Q: The target is a bacterial protein containing a ribosome maturation factor RimP N-terminal domain: MRINFKQKELIDELINTLIKKFPEVEFIDITESPEDSESLWINVTAPNDEDKEIELRAFASDKTTDILTDYGYHILVMPTRMRIPNCLLFGE

The starting binder is this nanobody: QLQLVESGGGLVQAGGSMRLSCAASRNIKYITSGWHRQAPGKQRELVAKIEDDDTDYADSVKGRFTISRDNTKNTVYLQMNSLKVEDTAVYYCAATLFSPRFTYWGQGTQVTVSS

Predicted complex (target, then binder):
């Protein structure tokens, strides 16, 4: 799937706005939805605080809904918890 | 977080060829990937970049260097042919979300071209 200049512009502004409101959030990558190759997932680190993650999801959903309504682009922000399991230090 | 690791640098004779690799820890299909270089005492300069199938090159390397990527391996390559002594530099892999504000860098790999 190829993304156009307007999608790139909207995604860049979305990520910038997210990080300004939630400074602990970091960009990870962009992937296609496994179920719909025209839907893009903007993967970011999840806030540690559960209440902040809920706020992030609501804020991001509001922004991506505007993009869908105004432009027809299917974009989702996907907060991801970075797992660092202690058992890997001893082979599992 | 996106991590970039360069490999493939070293010593090469002028006129020779070398291929650099940059392994990314995350998906880089939808972002801009590129190579920059910095010679001692000089500013870091863009060498090549790739976004989708669109490539761009510094004038000094056009026709000699080729950037490519393998999205299944999240790896970006720089094929360097007809190397010159002035190509001597530390080469850095970079991944840029659609604006330079969000740029991620590798640690660099030394390329030395001897006459």
């Amino acid at each position: 799937m190829r993304i156009n200049f307007k999608q790139k512009e909207l995604i860049d502004e979305l990520i910038n706005t997210l990080i300004k409101k939630f400074p602990e959030v970091e960009f990870i990558d962009i992937t296609e939805s496994p179920e719909d190759s025209e839907s893009l997932w903007i993967n970011v680190t999840a806030p540690n605080d559960e209440d902040k993650e809920i706020e992030l999801r609501a804020f991001a959903s509001d922004k991506t809904t505007d993009i869908l309504t105004d432009y027809g682009y299917h974009i989702l922000v996907m907060p991801t918890r970075m797992r660092i399991p202690n058992c890997l230090l001893f082979g599992e | 977080q996106l991590q970039l690791v360069e490999s493939g640098g070293g010593l090469v004779q002028a006129g020779g060829s070398m291929r650099l690799s940059c392994a990314a820890s995350r998906n880089i299909k939808y972002i801009t990937s590129g190579w920059h270089r910095q010679a001692p005492g000089k500013q870091r300069e863009l060498v090549a970049k790739i976004e989708d199938d669109d490539t761009d090159y510094a004038d000094s390397v056009k026709g000699r260097f080729t950037i490519s990527r393998d999205n299944t391996k999240n790896t970006v390559y720089l094929q360097m042919n007809s190397l010159k002594v002035e190509d001597t530099a530390v080469y850095y892999c970079a991944a840029t979300l659609f604006s330079p504000r969000f740029t991620y860098w590798g640690q660099g790999t030394q390329v030395t071209v001897s006459s």

Where do they meet?

A: Numbering each chain sequentially, the binder's CDR1 lies along the target strand from Ile28 to Glu32, CDR2 pairs acidic side chains with target Arg2 and Lys8, and CDR3 rests on the target helix bearing Ile11, Asp12 and Ile15. All structures and outcomes here are computed predictions, plausible but untested by experiment.

Q: Does aspartate in place of binder Asn27 make a better or a worse binder?

A: A worse one, by prediction. Asn27 lies against target Asp29 and Thr31, with a backbone hydrogen bond to Asp29. The mutant cannot be placed reliably, perhaps because the two aspartates repel. The start remains the incumbent, the best design so far.

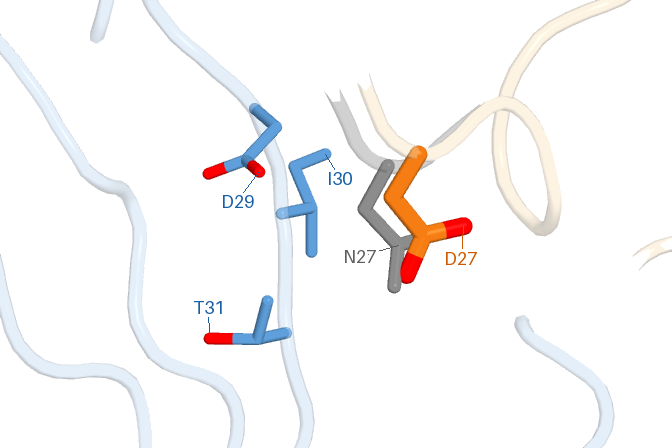
Aspartate (orange) in place of binder Asn27 (gray), with target Asp29, Ile30 and Thr31 (blue). Only one of the repeated predictions is pictured each time, with dashes for its possible hydrogen bonds; the description keeps to bonds found in a majority of the models.

Q: For tighter binding, is it worth making tyrosine in place of Asn27 with glutamine in place of Phe98?

A: No, it is expected to bind worse, and its position is uncertain. Phe98 nestles among target Ile3, Ile11 and Ile30, which probably suit polar glutamine poorly, though either mutation could be responsible.

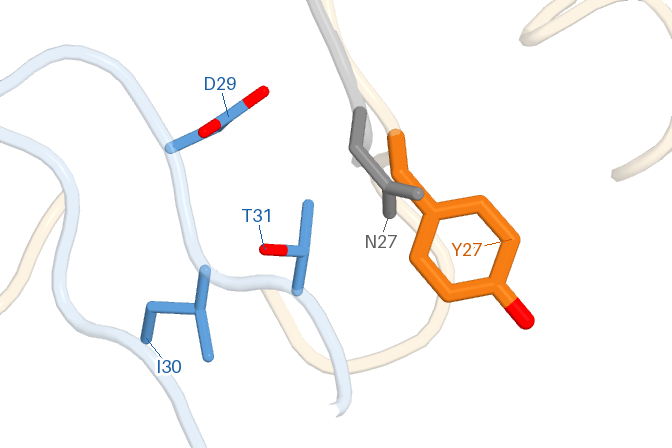
Tyrosine in place of Asn27, overlaid on the earlier pose by target Asp29 and Thr31.

Q: What does tyrosine in place of Arg26 do to complex formation?

A: It is predicted to favour it, and this mutant becomes the incumbent. Both side chains touch target Ile28 and Asp29, but a flat ring may cover them better. Binder Arg101 also gains a salt bridge to target Glu13.

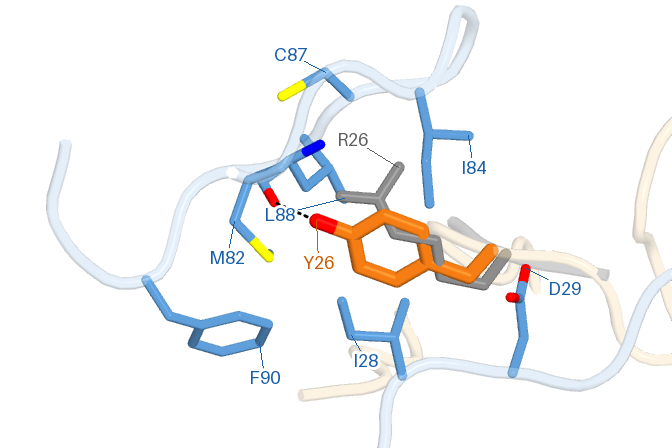
Tyrosine in place of Arg26, with target Ile28 and Asp29.

Q: Does the binder improve with arginine in place of Tyr26, leucine in place of Tyr30, valine in place of Thr32 and proline in place of Phe102?

A: No, it is predicted to be far worse, with no dependable arrangement. Possible costs include Tyr30's hydrogen bonds to target Glu32 and the Met1 backbone, which leucine's side chain cannot make.

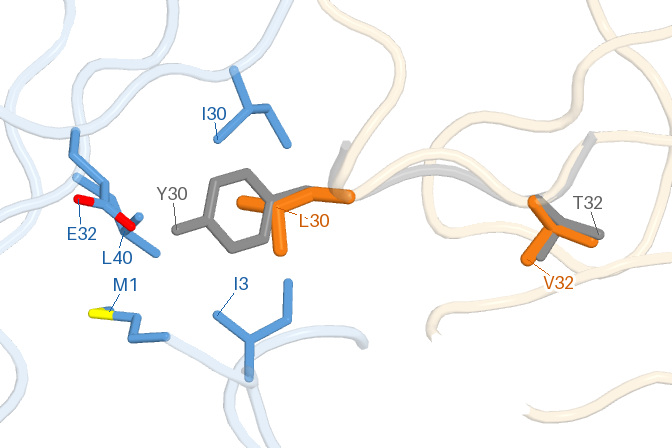
Leucine in place of Tyr30 and valine in place of Thr32, overlaid on the earlier pose by target Met1 and Glu32.

Q: Would methionine in place of Ser33, tyrosine in place of Asp52 and arginine in place of Thr103 hurt the grip?

A: No, the modelled grip improves, and all three carry forward. Tyr52 keeps contact with target Arg2 and adds a hydrogen bond to the Ile3 backbone, while binder positions 33 and 103 make no lasting contact before or after. That bond may help, but its effect is not isolated.

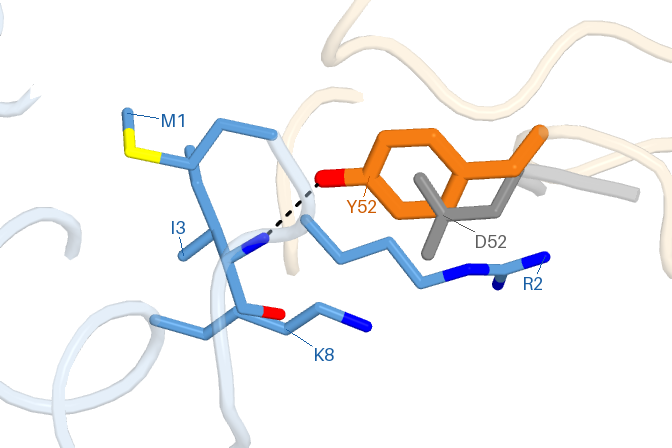
Tyrosine in place of Asp52, with target Arg2 and Ile3.

Q: Up, down or flat: how does binding go with asparagine in place of Tyr30, leucine in place of Tyr52, tyrosine in place of Phe98 and threonine in place of Ser99?

A: Sharply down in the prediction, with no clear placement. Two contacting rings disappear, and position 98 brings a hydroxyl toward the target's isoleucines; any of these might be costly.

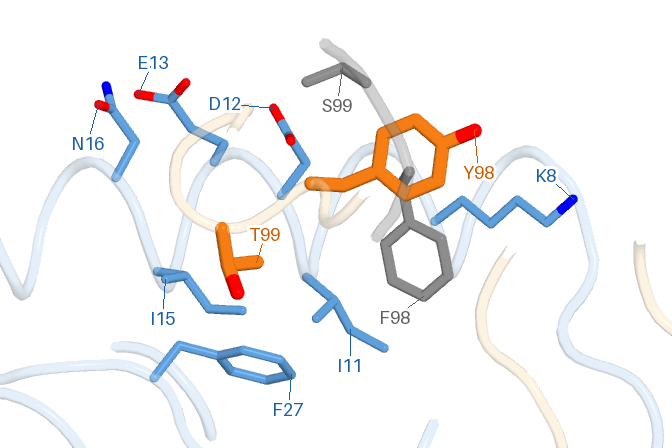
Tyrosine in place of Phe98 and threonine in place of Ser99, overlaid on the earlier pose by target Ile11 and Asp12.

Q: Is the binder better or worse with asparagine in place of Phe98, tyrosine in place of Ser99 and lysine in place of Tyr104?

A: Far worse, as computed, and its contacts are unresolved. Tyr104 only grazes target Phe27, so losing Phe98's hydrophobic packing or Ser99's hydrogen bond to target Asp12 seems the likelier cause.

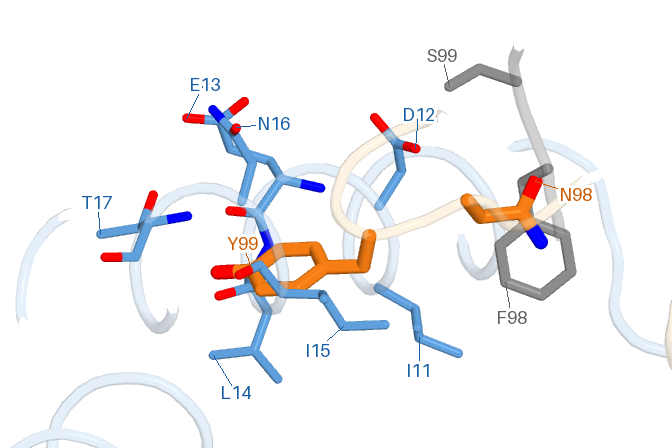
Asparagine in place of Phe98 and tyrosine in place of Ser99, overlaid on the earlier pose by target Ile11, Asp12 and Ile15.

Q: Is leucine in place of Ser99 worth synthesizing on its own?

A: No, weaker binding is predicted. Leucine still touches target Asp12 but lacks serine's hydrogen bond to it, apparently a poor trade in this loop.

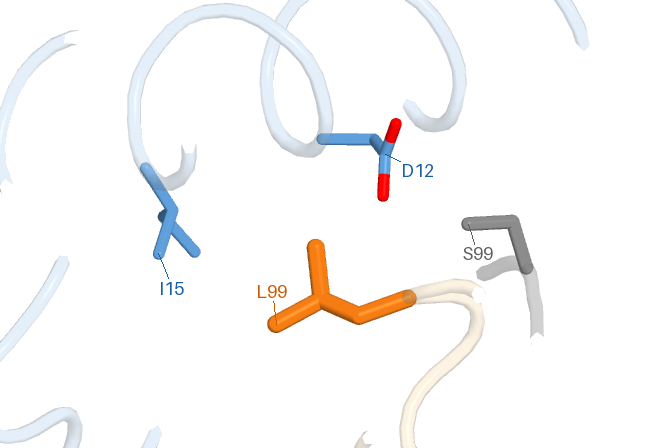
Leucine in place of Ser99, with target Asp12 and Ile15.

Q: How do arginine in place of Tyr26 and arginine in place of Tyr104 affect complex formation?

A: It is predicted to be disfavoured. Arg26 still meets target Ile28 and Asp29, but position 104 loses its light touch on target Phe27, and binder Asn27 loses its backbone bond to Asp29, bonding to target Ile30 instead.

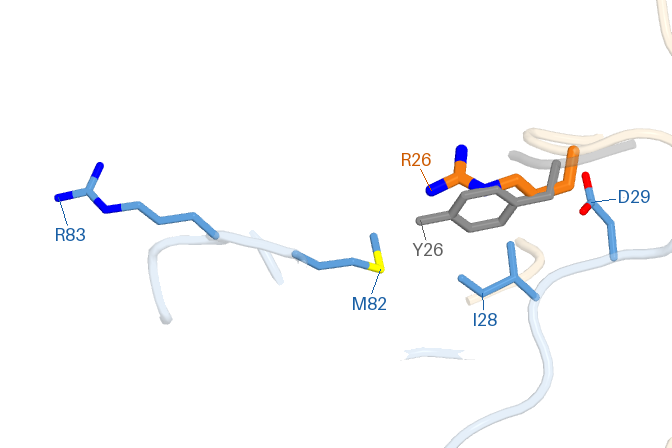
Arginine in place of Tyr26, with target Ile28 and Asp29.

Q: Do arginine in place of Tyr26, aspartate in place of Tyr52 and proline in place of Phe102 make a better binder?

A: No, a far worse one in the model, without a settled position. Rings vanish from all three loops, including Phe102's against target Asp12, Ile15 and Asn16, and the losses may add up.

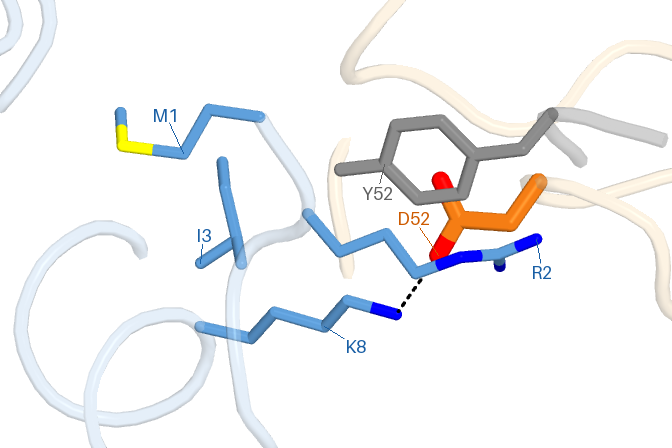
Aspartate in place of Tyr52, with target Arg2 and Ile3.

Q: Would arginine in place of Tyr26, aspartate in place of Glu51 and aspartate in place of Tyr52 loosen the hold?

A: Yes, binding is expected to weaken. Asp51 keeps the salt bridge to target Lys8, and Asp52 forms one with target Arg2, but Tyr52's bond to the target backbone goes. Charge pairing seemingly does not make up for the tyrosines.

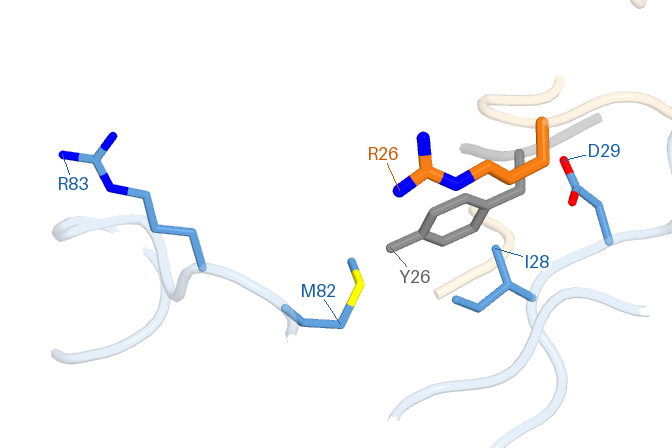
Arginine in place of Tyr26, beside target Ile28 and Asp29.

Q: Up, down or flat for arginine in place of Lys29, tryptophan in place of Phe98 and arginine in place of Ser99?

A: Predicted binding goes far down, and no trustworthy complex emerges. Arginine could in principle keep Lys29's salt bridge to target Glu32, so crowding at the target helix by the other two is a reasonable guess.

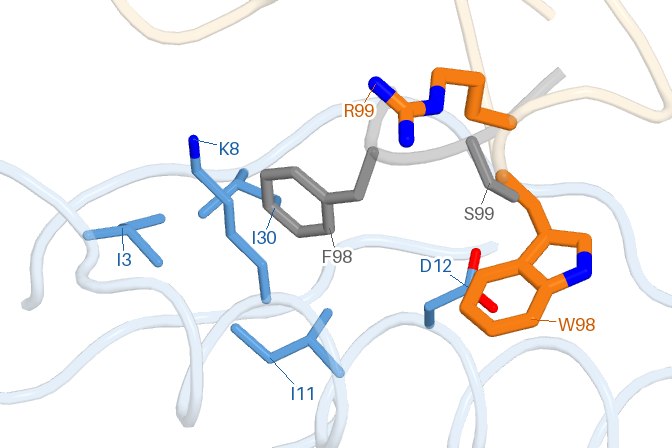
Tryptophan in place of Phe98 and arginine in place of Ser99, overlaid on the earlier pose by target Ile3, Ile11 and Asp12.

Q: Does aspartate in place of Glu51, alone, give a better or a worse binder?

A: A worse one, by prediction. Both acids form a salt bridge with target Lys8, so the contacts do not explain the drop.

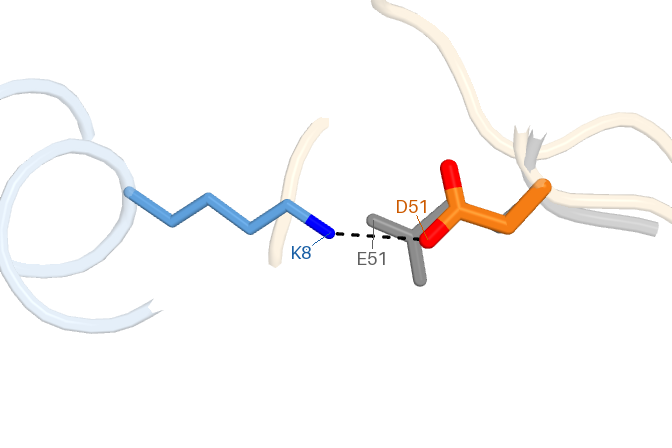
Aspartate in place of Glu51, with target Lys8.

Q: Is a mutant worth making with valine in place of Thr32, glycine in place of Thr96, leucine in place of Ser99 and proline in place of Phe102?

A: Likely yes: predicted binding improves, making it the incumbent. Positions 99 and 102 give up their helix contacts, Val32 brushes target Lys8, and position 96 still has no steady partner. Binder Leu97, however, leaves target Phe27 for Ile11 and Asp12 and gains a backbone hydrogen bond to Lys8. The mutations may reshape CDR3 together, so none earns sole credit.

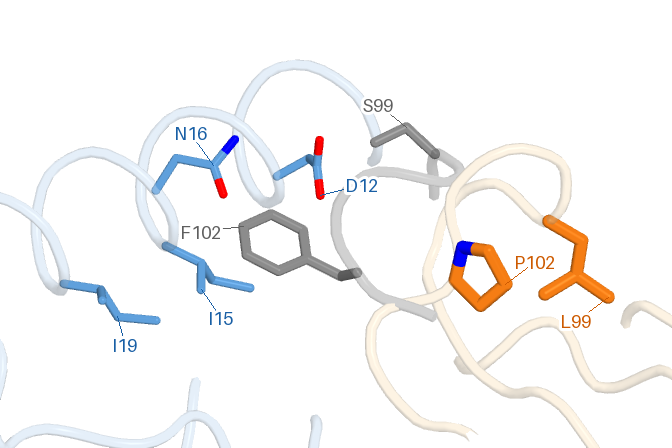
Proline in place of Phe102 and leucine in place of Ser99, with target Asp12, Ile15 and Asn16.

Q: What happens to complex formation with phenylalanine in place of Lys29 and glutamate in place of Tyr52?

A: It is predicted to be strongly disfavoured, leaving the geometry uncertain. Phenylalanine cannot replace Lys29's salt bridge to target Glu32, and glutamate may not reproduce Tyr52's fit against target Arg2 and Ile3.

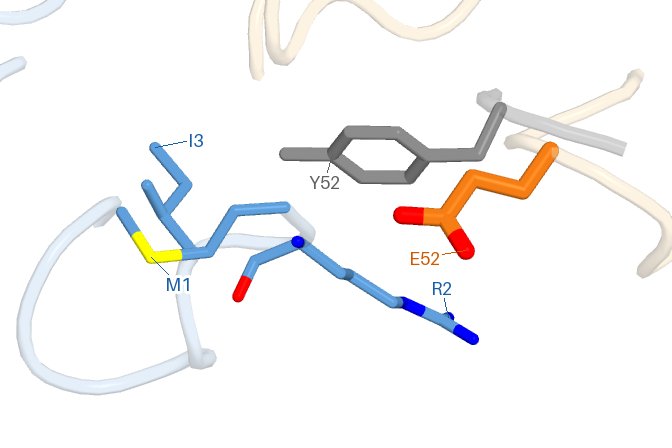
Glutamate in place of Tyr52, with target Met1, Arg2 and Ile3.

Q: Do aspartate in place of Glu51 and glycine in place of Pro100 improve the binder?

A: Yes, greatly in the prediction, and this becomes the incumbent. Asp51 retains the bridge to target Lys8, and position 100 has no stable contact either way. But the binder shifts: framework Gln3 and Val5 meet target Phe90, and binder Ser25 bonds backbone to backbone with target Asn86. Since Asp51 alone hurts an earlier incumbent, glycine's flexibility may allow the shift, though it is not tested separately.

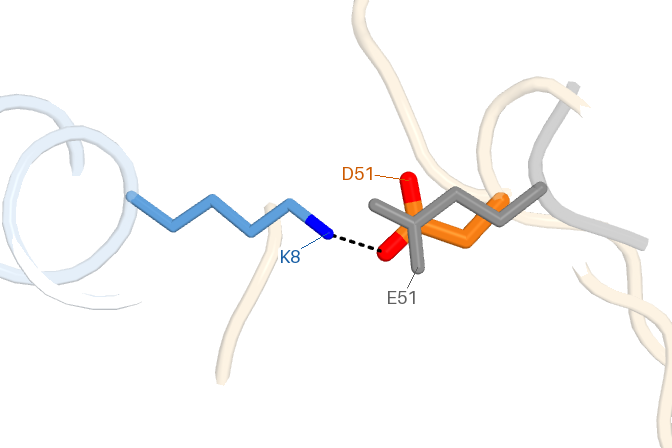
Aspartate in place of Glu51, beside target Lys8.

Q: Would arginine in place of Tyr26, leucine in place of Ile31 and aspartate in place of Tyr52 hurt the grip?

A: Yes, modelled binding weakens. Tyr26 now reaches target Ile28, Asp29, Arg83 and Pro85; arginine keeps only Asp29, and the new framework contacts disappear. Position 31 still touches target Phe27, while position 52 swaps packing and a hydrogen bond for a salt bridge to target Arg2.

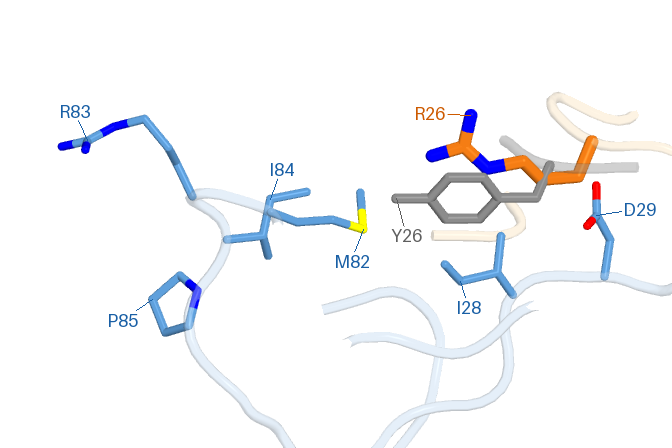
Arginine in place of Tyr26, with target Ile28, Asp29, Arg83 and Pro85.

Q: Up, down or flat for aspartate in place of Phe98 and arginine in place of Leu99?

A: Steeply down, as computed, with no reliable placement. Phe98 sits against target Ile3 and Ile11, and Leu99 now against target Phe5, Glu9 and Asp12. Charged replacements probably spoil the hydrophobic part of that fit.

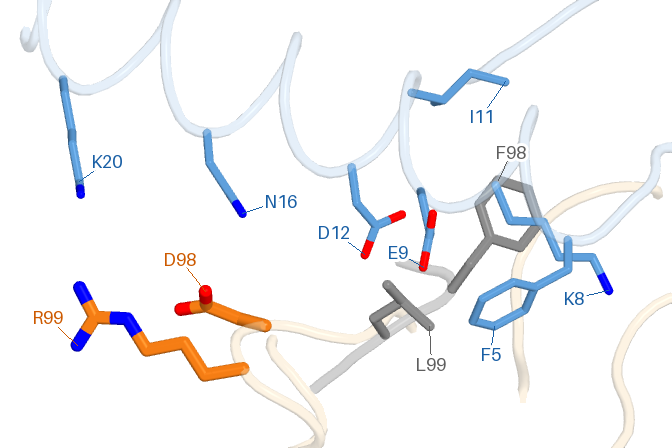
Aspartate in place of Phe98 and arginine in place of Leu99, overlaid on the earlier pose by target Phe5, Ile11 and Asp12.

Q: Better or worse with lysine in place of Leu97?

A: Far worse, by prediction, and the complex is poorly defined. Leu97 contacts target Asp12, Ile15 and Phe27. Despite the nearby acid, burying a charge against the other two is probably too costly.

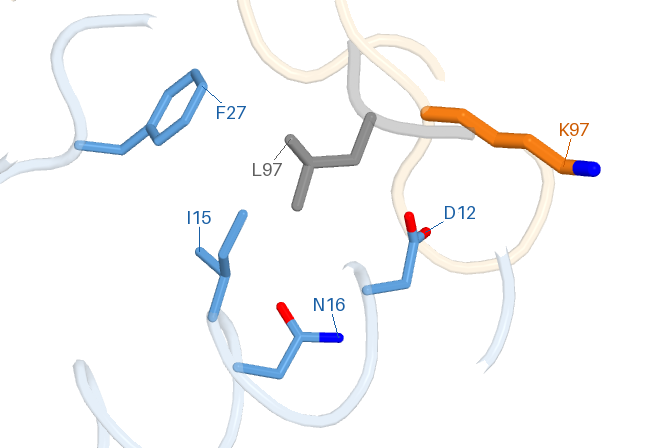
Lysine in place of Leu97, overlaid on the earlier pose by target Asp12, Ile15 and Phe27.

Q: Which design is best overall?

A: The incumbent that gains Asp51 and Gly100, confidently modelled and predicted to bind far better than the start: QLQLVESGGGLVQAGGSMRLSCAASYNIKYIVMGWHRQAPGKQRELVAKIDYDDTDYADSVKGRFTISRDNTKNTVYLQMNSLKVEDTAVYYCAAGLFLGRPRYWGQGTQVTVSS

It also carries Tyr26, Val32, Met33, Tyr52, Gly96, Leu99, Pro102 and Arg103.

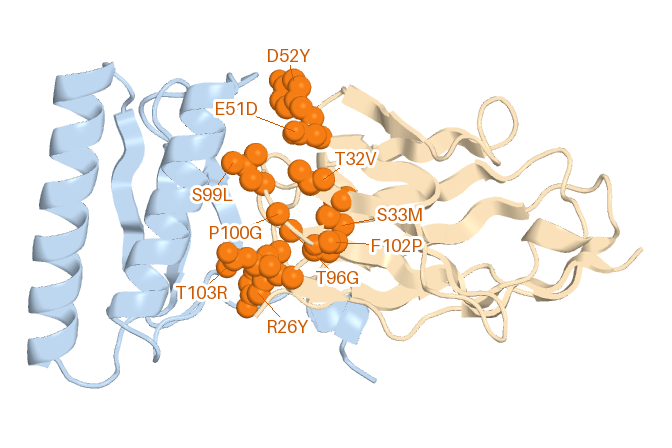
The final complex, with the target pale blue, the binder pale orange and side chains that differ from the start as orange spheres.

Q: What does this target want from a binder?

A: The predictions favour hydrophobic Leu97 and Phe98 against the target helix, and tyrosines at binder positions 26, 30 and 52 that combine packing with hydrogen bonds. Around them, they favour neutral Asn27 beside target Asp29, positive Lys29 facing target Glu32, and acids at 51, 53 and 54 facing target Lys8 and Arg2. In the best design, the framework also rests on target Leu89 and Phe90.

They argue against lysine at binder position 97, aspartate at 27 and arginine at 26, and every mutant replacing Phe98 fares worse, though always alongside other mutations. Leu99 and Asp51 each lose alone yet belong to improvements that put glycine in CDR3, so they are best judged together with that loop.